Client: The target is the NIF system FeS cluster assembly NifU C-terminal domain-containing protein from Microbacterium.

Target sequence: MQMMSSLIAEVDAALGGLRTALEAGGYGLSVDDVQPDGTVQLAVTAGSEACEECVMPDDMLVLMAERAISERGLALGGVQLRKDWPGK

Starting minibinder: DYILFIIVNLYIITKLLKELIKYIKELFKAIKEEEEEEEEDEEEIKEKIKKLKRKIIILILNIIDSIKSIISLIKKFIASQ

Computed backbone of the complex, before any changes:
Amino acid sequence: MQMMSSLIAEVDAALGGLRTALEAGGYGLSVDDVQPDGTVQLAVTAGSEACEECVMPDDMLVLMAERAISERGLALGGVQLRKDWPGK
Amino acid sequence: DYILFIIVNLYIITKLLKELIKYIKELFKAIKEEEEEEEEDEEEIKEKIKKLKRKIIILILNIIDSIKSIISLIKKFIASQ
């Protein structure tokens, strides 16, 4: 239990560069959970200044997140994105 | 393996550069359209240009991040020798 909370914090730290790029487009990046199988659940949230066309394709976001996580020596379960904005 | 991670970063940079070139071409096209349009649509074209500039900045930030990762990996590889 304590390791899962620490792992979420480590994944969050690993994603700093990606978060910075998303924030330039008006989006936020947060880690919802790291599942027991190692799958990382990421949430992308839209801010008031969000540029819908400024966010990269999902496959590139996943690849960049997976790269950042793997370089830190963390879990290799994959990445799933959840979009928390009106895309209906 | 440091070498594998360097290869992954180079692949990411390649994909980001392809997108960057695409958006730079679109930006030049949009700027040319703005110069030729003196209509009420000028605000729409200016907004398009603004979005393209943001896309380019975001791509540059991601490329820089990938380059920083490569530099860090090279430093770690040298330190491991």
């Amino acid at each position: 239990m304590q390791m899962m909370s620490s792992l979420i914090a480590e994944v969050d730290a690993a994603l700093g560069g990606l978060r910075t790029a998303l924030e330039a487009g008006g989006y936020g990046l947060s880690v919802d959970d790291v599942q027991p199988d190692g799958t990382v659940q990421l949430a992308v949230t839209a801010g008031s200044e969000a540029c819908e066309e400024c966010v990269m394709p999902d496959d590139m976001l996943v690849l960049m997140a997976e790269r950042a996580i793997s370089e830190r020596g963390l879990a290799l379960g994959g990445v799933q994105l959840r979009k928390d904005w009106p895309g209906k | 393996d440091y070498i594998l991670f360097i290869i992954v970063n180079l692949y990411i940079i390649t994909k980001l550069l392809k997108e960057l070139i695409k958006y730079i071409k679109e930006l030049f096209k949009a700027i040319k359209e703005e110069e030729e349009e003196e209509e009420e649509d000028e605000e729409e074209i200016k907004e398009k240009i603004k979005k393209l500039k943001r896309k380019i900045i975001i791509l540059i930030l991601n490329i820089i991040d990938s380059i920083k990762s490569i530099i860090s990996l090279i430093k770690k590889f040298i330190a491991s020798q």

Consultant: Structures and outcomes here are computed rather than measured, with effects on binding inferred from modelled complexes.

Client: The first trial changes the binder's second helix, with threonine in place of Ile58, serine in place of Asp65 and proline in place of Ser69. What happens?

Consultant: It ranks lower than the starting design, and its placement is uncertain. Ile58 originally rests against the target's Ala21, Ala24, Gly25 and Cys54, while Asp65 forms a salt bridge with target Arg67 and Ser69 hydrogen-bonds to target Glu71. Disrupting these could matter, as could proline distorting the helix.

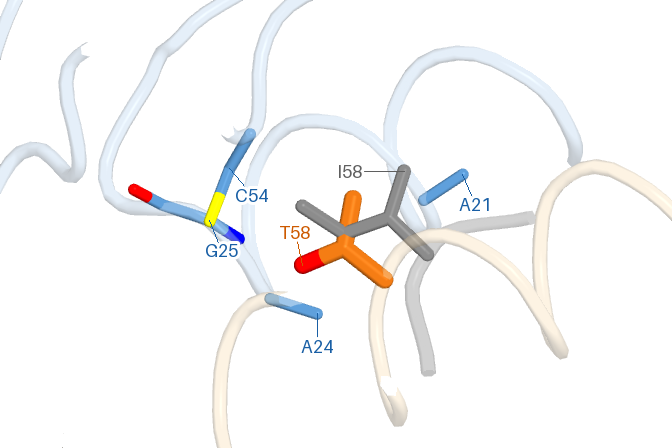
Threonine in place of binder Ile58 near target Ala21, Ala24, Gly25 and Cys54, with the old side chain gray, the new one orange and the target blue. These views use one predicted model apiece and draw its polar contacts as dashes; only those that persist from model to model count as bonds in the text.

Client: What about alanine in place of Asn62, on the same helix?

Consultant: The predicted effect is strongly positive, and this becomes the current lead. Both side chains touch the target's Met64, but a small, nonpolar, helix-friendly residue probably suits that greasy neighbor better. Binder Leu16 now reaches target Met64 too, and binder Ile57 meets target Ala24, although binder Lys55 loses its salt bridge to target Glu53.

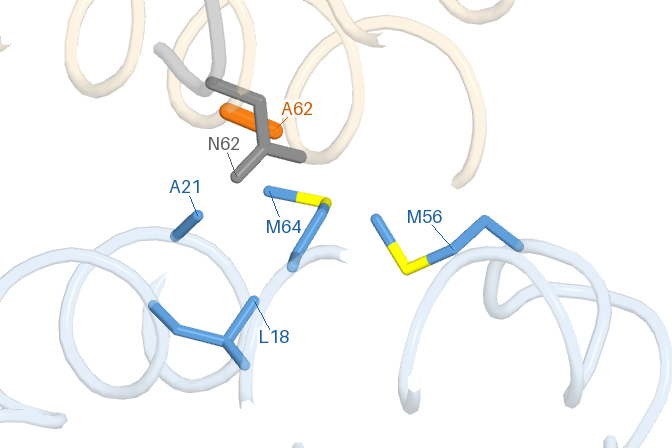
Alanine in place of binder Asn62, with target Leu18, Ala21, Met56 and Met64.

Client: And phenylalanine in place of Asn9, methionine in place of Lys15 and histidine in place of Lys51?

Consultant: That ranks far lower, with no reliable binding arrangement. In the current lead, Asn9 on the first helix hydrogen-bonds to the target's Arg67 and Glu71, which a phenylalanine side chain cannot do. Lys15 lies against target Met60, and Lys51 against target Cys51 and Cys54. Any of these mutations could contribute.

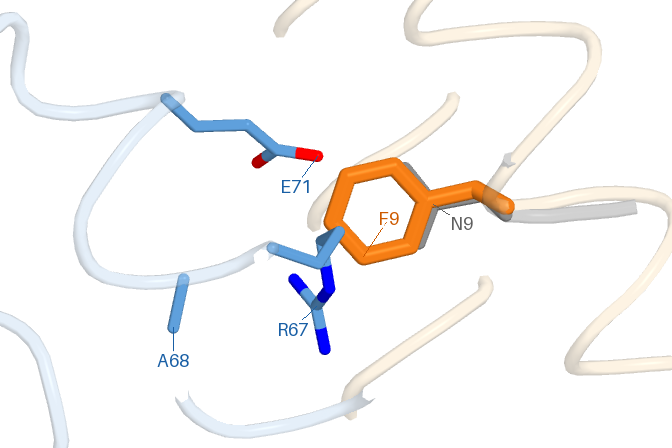
Phenylalanine in place of binder Asn9, laid onto the earlier pose, with target Arg67, Ala68 and Glu71.

Client: How does histidine in place of Lys51 do alone?

Consultant: The ranking is essentially unchanged, so the current lead stays. Histidine keeps the second helix touching the target's Cys51 and Cys54, which points suspicion for the previous trial toward its other mutations.

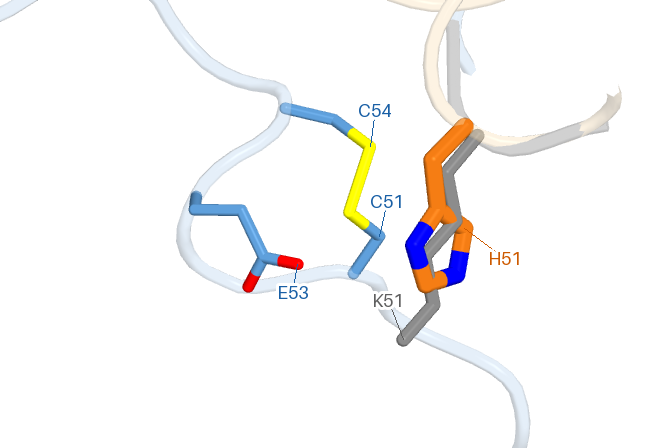
Histidine in place of binder Lys51, with target Cys51, Glu53 and Cys54.

Client: Suppose we combine histidine in place of Phe5, phenylalanine in place of Asn9 and histidine in place of Lys51?

Consultant: The calculation strongly disfavors that and cannot place the binder with confidence. Phe5, early in the first helix, normally lies against the target's Ser70 and Glu71. Replacing it may matter, but losing the hydrogen bonds of Asn9 is again a plausible cause.

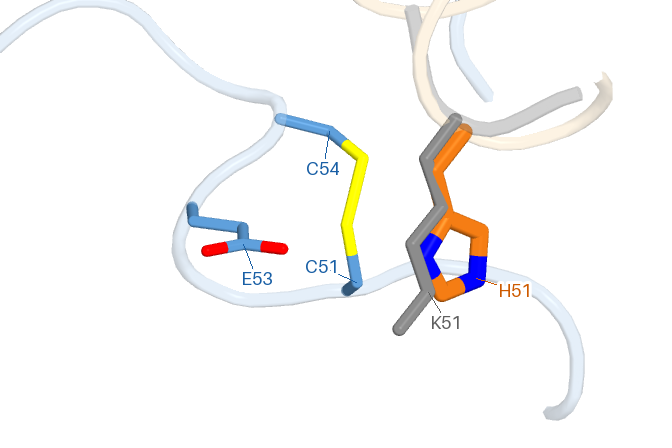
Histidine in place of binder Lys51, beside target Cys51, Glu53 and Cys54.

Client: What of isoleucine in place of Phe5, histidine in place of Leu16 and leucine in place of Ile57?

Consultant: The predicted effect is neutral, and none is kept. Ile5 meets the target's Arg67 and Ser70, His16 adds target Met56 to the Met60 and Met64 that leucine touched, and Leu57 stays on target Ala24. Binder Asn9 loses its bond to target Glu71, so gains and losses may cancel.

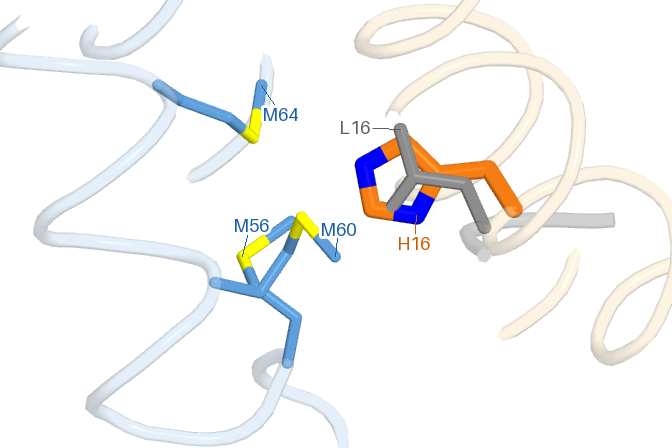
Histidine in place of binder Leu16, with target Met56, Met60 and Met64.

Client: Next is valine in place of Ile12, leucine in place of Asp65 and histidine in place of Leu73.

Consultant: This is predicted to diminish binding sharply. From the first helix, Ile12 spans the target's Leu63, Met64 and Arg67, whereas the shorter valine reaches only Leu63. Leu65 still touches target Gly17 but cannot form the salt bridge to target Arg67. His73 makes fuller contact with target Glu71, which apparently fails to compensate.

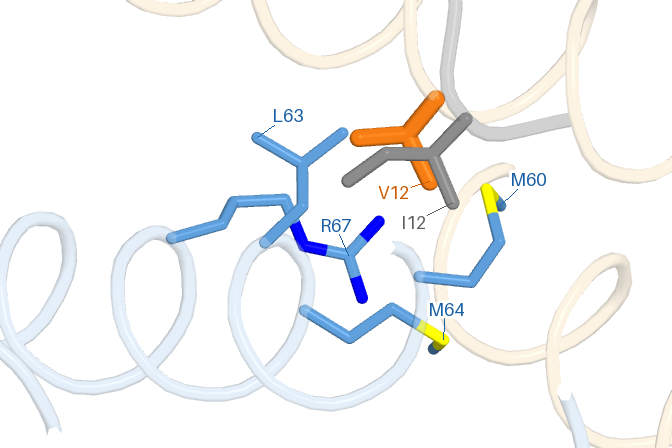
Valine in place of binder Ile12, with target Met60, Leu63, Met64 and Arg67.

Client: And just arginine in place of Ile58?

Consultant: It ranks lower. Isoleucine nestles against the target's Gly25, Tyr27 and Met56, while arginine forms a salt bridge with target Glu49 in a different binding arrangement. That largely nonpolar patch seems to prefer a compact hydrophobic side chain.

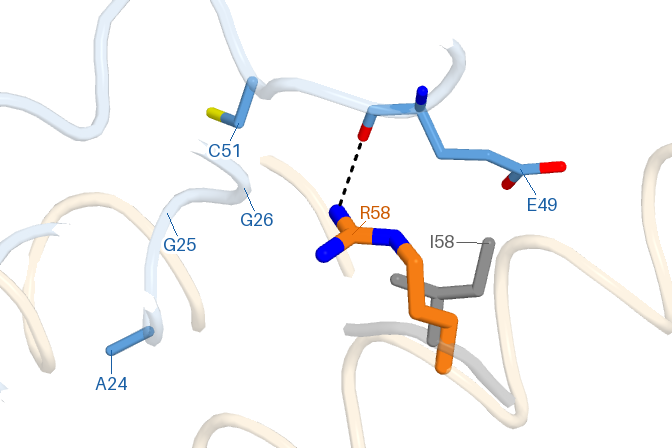
Arginine in place of binder Ile58, with the old binder laid onto the new pose, near target Ala24, Gly25, Gly26, Glu49 and Cys51.

Client: How about tryptophan in place of Val8, tyrosine in place of Leu16 and asparagine in place of Lys55?

Consultant: The predicted effect is strongly negative, and the binder's position becomes uncertain. Val8 sits against the target's Arg67 and Leu16 against its Met60 and Met64, so large rings may crowd the first helix's contact face. Asparagine also shortens the side chain that reached target Glu53 and Cys54.

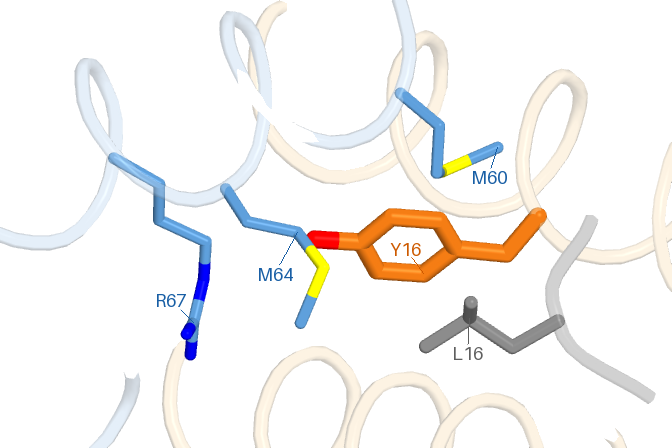
Tyrosine in place of binder Leu16, with target Met60, Met64 and Arg67.

Client: What about valine in place of Ile12, phenylalanine in place of Leu16 and asparagine in place of Asp65?

Consultant: That ranks far lower, without a dependable model of the complex. As in the earlier valine trial, position 12 shrinks and position 65 loses the charge that pairs with target Arg67, so those effects remain entangled. Phenylalanine may also fit poorly against the target's methionines.

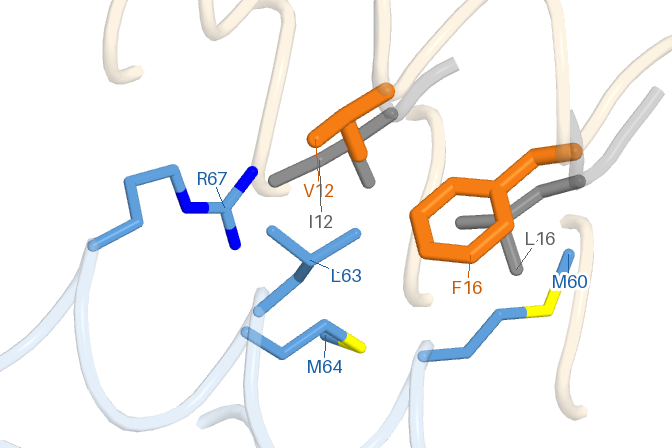
Valine in place of binder Ile12 and phenylalanine in place of binder Leu16, with target Met60, Leu63, Met64 and Arg67.

Client: And histidine in place of Phe5, lysine in place of Asp41 and arginine in place of Ser69?

Consultant: The calculation favors this set, which becomes the current lead. Ser69 hydrogen-bonded to the target's Arg67 and Glu71. Arginine instead forms a salt bridge with Glu71 and lies along target Arg67 and Ala68, despite the like charge nearby. His5 keeps phenylalanine's contacts, and position 41 has no consistent target contact either way. The salt bridge is a likely contributor, though it is not isolated here.

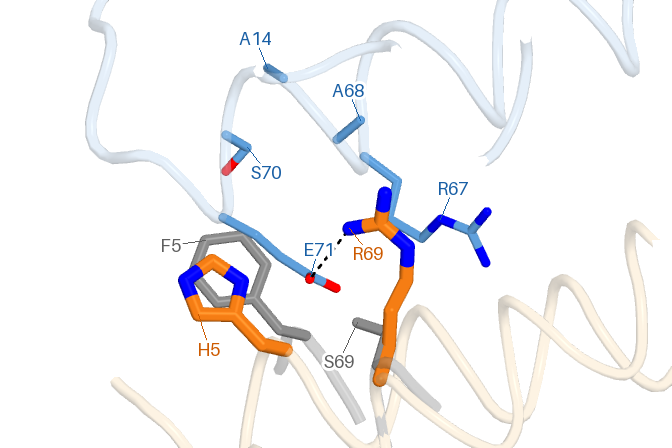
Arginine in place of binder Ser69 and histidine in place of binder Phe5, with target Ala14, Arg67, Ala68, Ser70 and Glu71.

Client: On this background, what does histidine in place of Lys51 do?

Consultant: It ranks about level and is not kept. Histidine still touches the target's Cys51 and Cys54 but lacks the salt bridge lysine now makes with target Glu53, suggesting that bridge adds little.

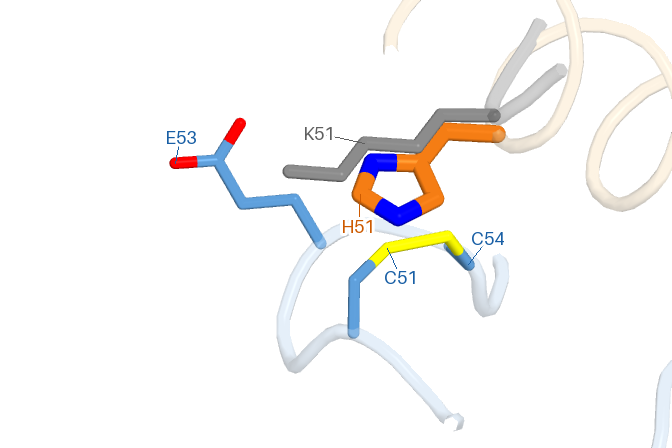
Histidine in place of binder Lys51, near target Cys51, Glu53 and Cys54.

Client: Then methionine in place of Glu19, histidine in place of Lys51 and valine in place of Leu61?

Consultant: Together they are predicted to boost binding, and all pass into the current lead. Glu19, on the first helix, only grazed the target's Pro57, whereas methionine settles against Pro57 and Met60. On the second helix, Val61 touches target Thr20 as well as the Ala21 that leucine met. Since His51 was neutral alone, the gain probably comes from one or both of these nonpolar fits.

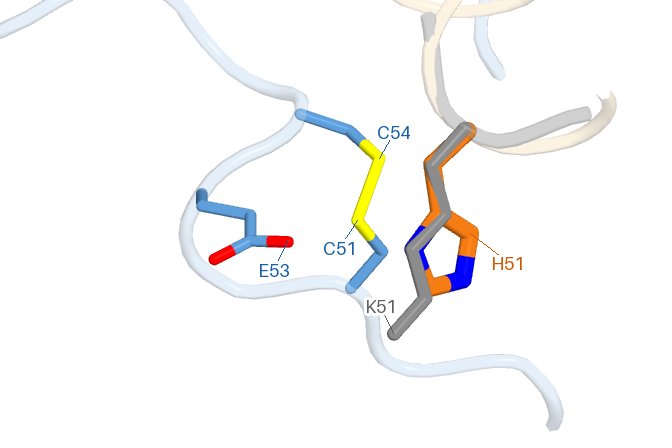
Histidine in place of binder Lys51, shown with target Cys51, Glu53 and Cys54.

Client: What follows from phenylalanine in place of Asn9, glutamate in place of Lys46 and lysine in place of Ile57?

Consultant: The design ranks far lower, and its docking is unresolved. Lys46 has no regular target partner, and Ile57 touches the target's Ala24. The recurring suspect is the loss of hydrogen bonds from Asn9 to target Arg67 and Glu71.

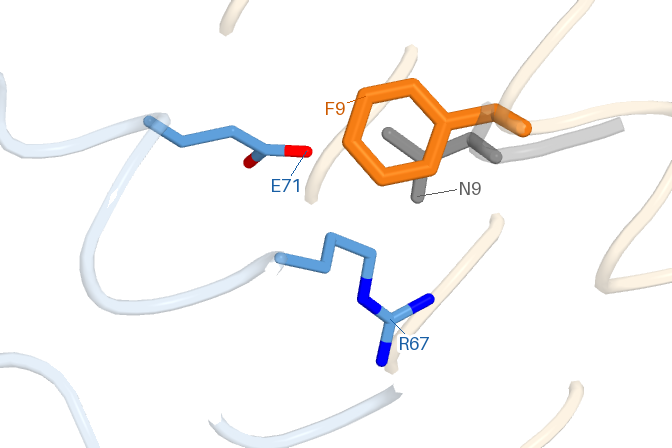
Phenylalanine in place of binder Asn9, overlaid on the earlier pose, with target Arg67 and Glu71.

Client: And glutamate in place of Tyr11, lysine in place of Glu35 and lysine in place of Ile57?

Consultant: The ranking hardly moves, so the current lead stands. Glu11 gives up tyrosine's contact with target Leu63, Lys57 only brushes target Ala24, and position 35 stays clear of the target. Binder Lys15 now reaches target Leu63, perhaps filling in for the tyrosine.

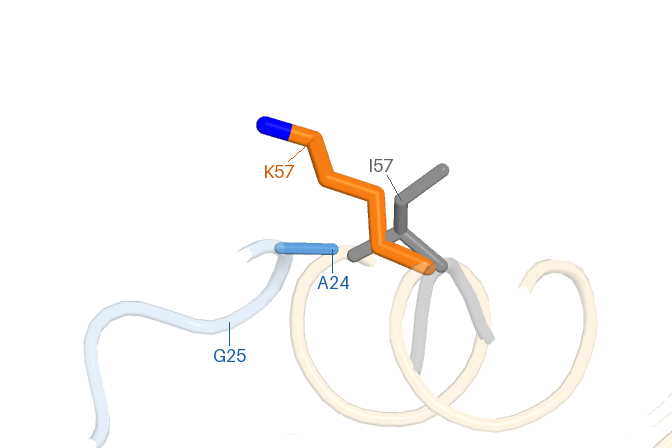
Lysine in place of binder Ile57, with target Ala24 and Gly25.

Client: How about phenylalanine in place of Asn9, lysine in place of Glu35 and leucine in place of Ser66?

Consultant: The predicted effect is heavily negative, with no trustworthy placement. Ser66 on the second helix hydrogen-bonds to the target's Arg67, as Asn9 does, and neither replacement side chain can do so. Lys35 was tolerated in the previous trial, making it a less likely cause.

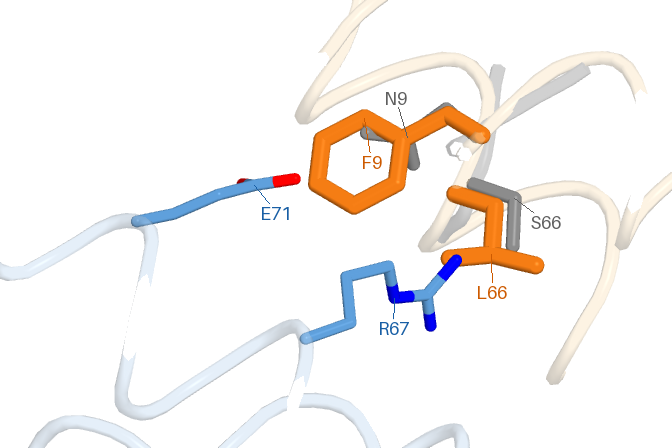
Phenylalanine in place of binder Asn9 and leucine in place of binder Ser66, laid onto the earlier pose, with target Arg67 and Glu71.

Client: What about phenylalanine in place of Asn9, lysine in place of Ile57 and glutamate in place of Ile67?

Consultant: This is strongly disfavored. Phe9 lies against the target's Arg67 and Glu71 without hydrogen-bonding, and binder Asp65 and Ser66 lose their bonds to that arginine, though binder His5 gains one. Lys57 skims target Ala24, and the binder's position 67 stays off the interface. The ring plausibly upsets the polar network, although it is never tested alone.

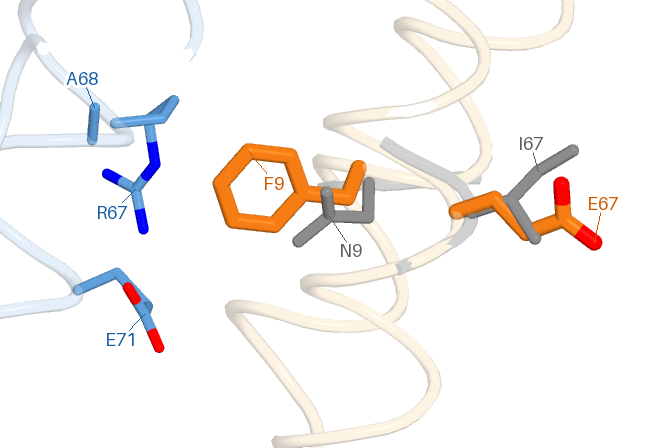
Phenylalanine in place of binder Asn9 and glutamate in place of binder Ile67, with target Arg67, Ala68 and Glu71.

Client: And glutamate in place of Leu17, lysine in place of Ile57 and lysine in place of Ile64?

Consultant: The calculation is indifferent, and they are not kept. Binder positions 17 and 64 make no sustained target contact before or after, and Lys57 retains the contact with target Ala24. These positions appear to tolerate charge.

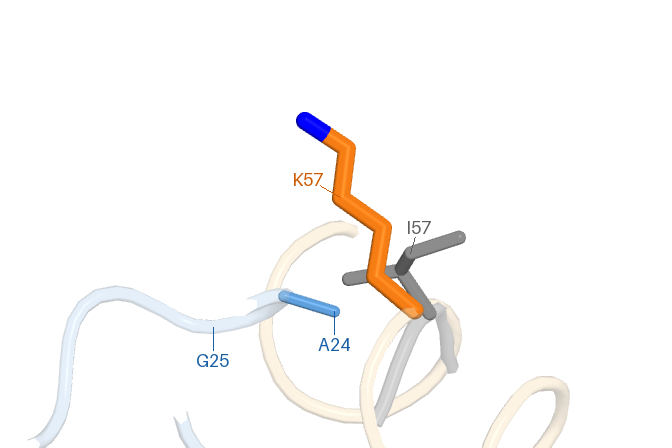
Lysine in place of binder Ile57, beside target Ala24 and Gly25.

Client: What does lysine in place of Arg69 do?

Consultant: It is predicted to diminish binding. Lysine scarcely reaches the target's Glu71, losing arginine's salt bridge and its contacts with target Arg67 and Ala68. Positive charge alone seems insufficient, and arginine's longer reach and broad, flat tip probably matter.

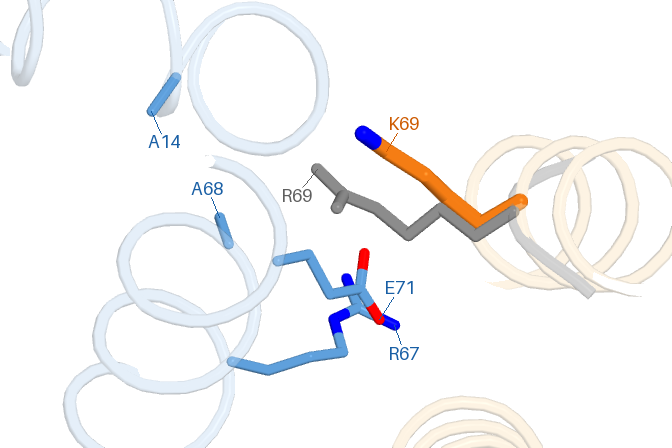
Lysine in place of binder Arg69, with target Ala14, Arg67, Ala68 and Glu71.

Client: Which design is best overall?

Consultant: The one carrying His5, Met19, Lys41, His51, Val61, Ala62 and Arg69. It ranks far higher than the start, with a confidently predicted interface.

Its sequence is: DYILHIIVNLYIITKLLKMLIKYIKELFKAIKEEEEEEEEKEEEIKEKIKHLKRKIIILIVAIIDSIKRIISLIKKFIASQ

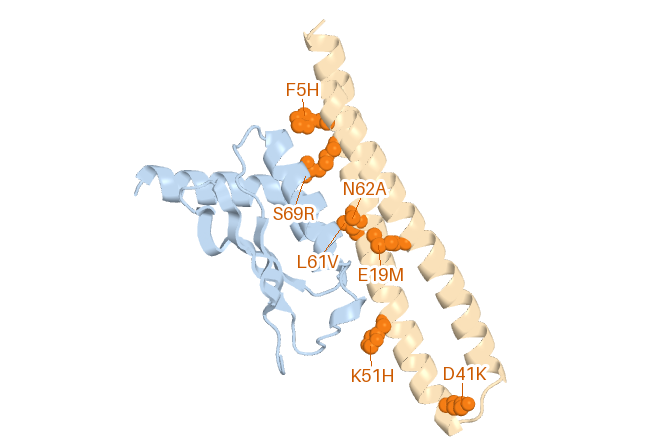
The final complex, with the target pale blue, the binder pale orange and side chains that differ from the start as orange spheres.

Client: So what does this target want from a binder?

Consultant: The predictions favor polar partners for the target's Arg67 and Glu71, supplied by binder Asn9, Asp65, Ser66 and Arg69. They also favor nonpolar cover for the target's Pro57, Met60, Leu63 and Met64, from binder Ile12, Leu16 and Met19. On the second helix, they favor a small alanine at 62 and compact hydrophobic residues at 58 and 61, facing target Gly25 and Tyr27, and Thr20 and Ala21, respectively. Binder positions 5, 51 and 57 appear more forgiving.

Arginine at 58 and lysine at 69 are each disfavored alone. Phenylalanine at 9, valine at 12, phenylalanine or tyrosine at 16 and uncharged residues at 65 also look best avoided, though that evidence comes only from combined mutations.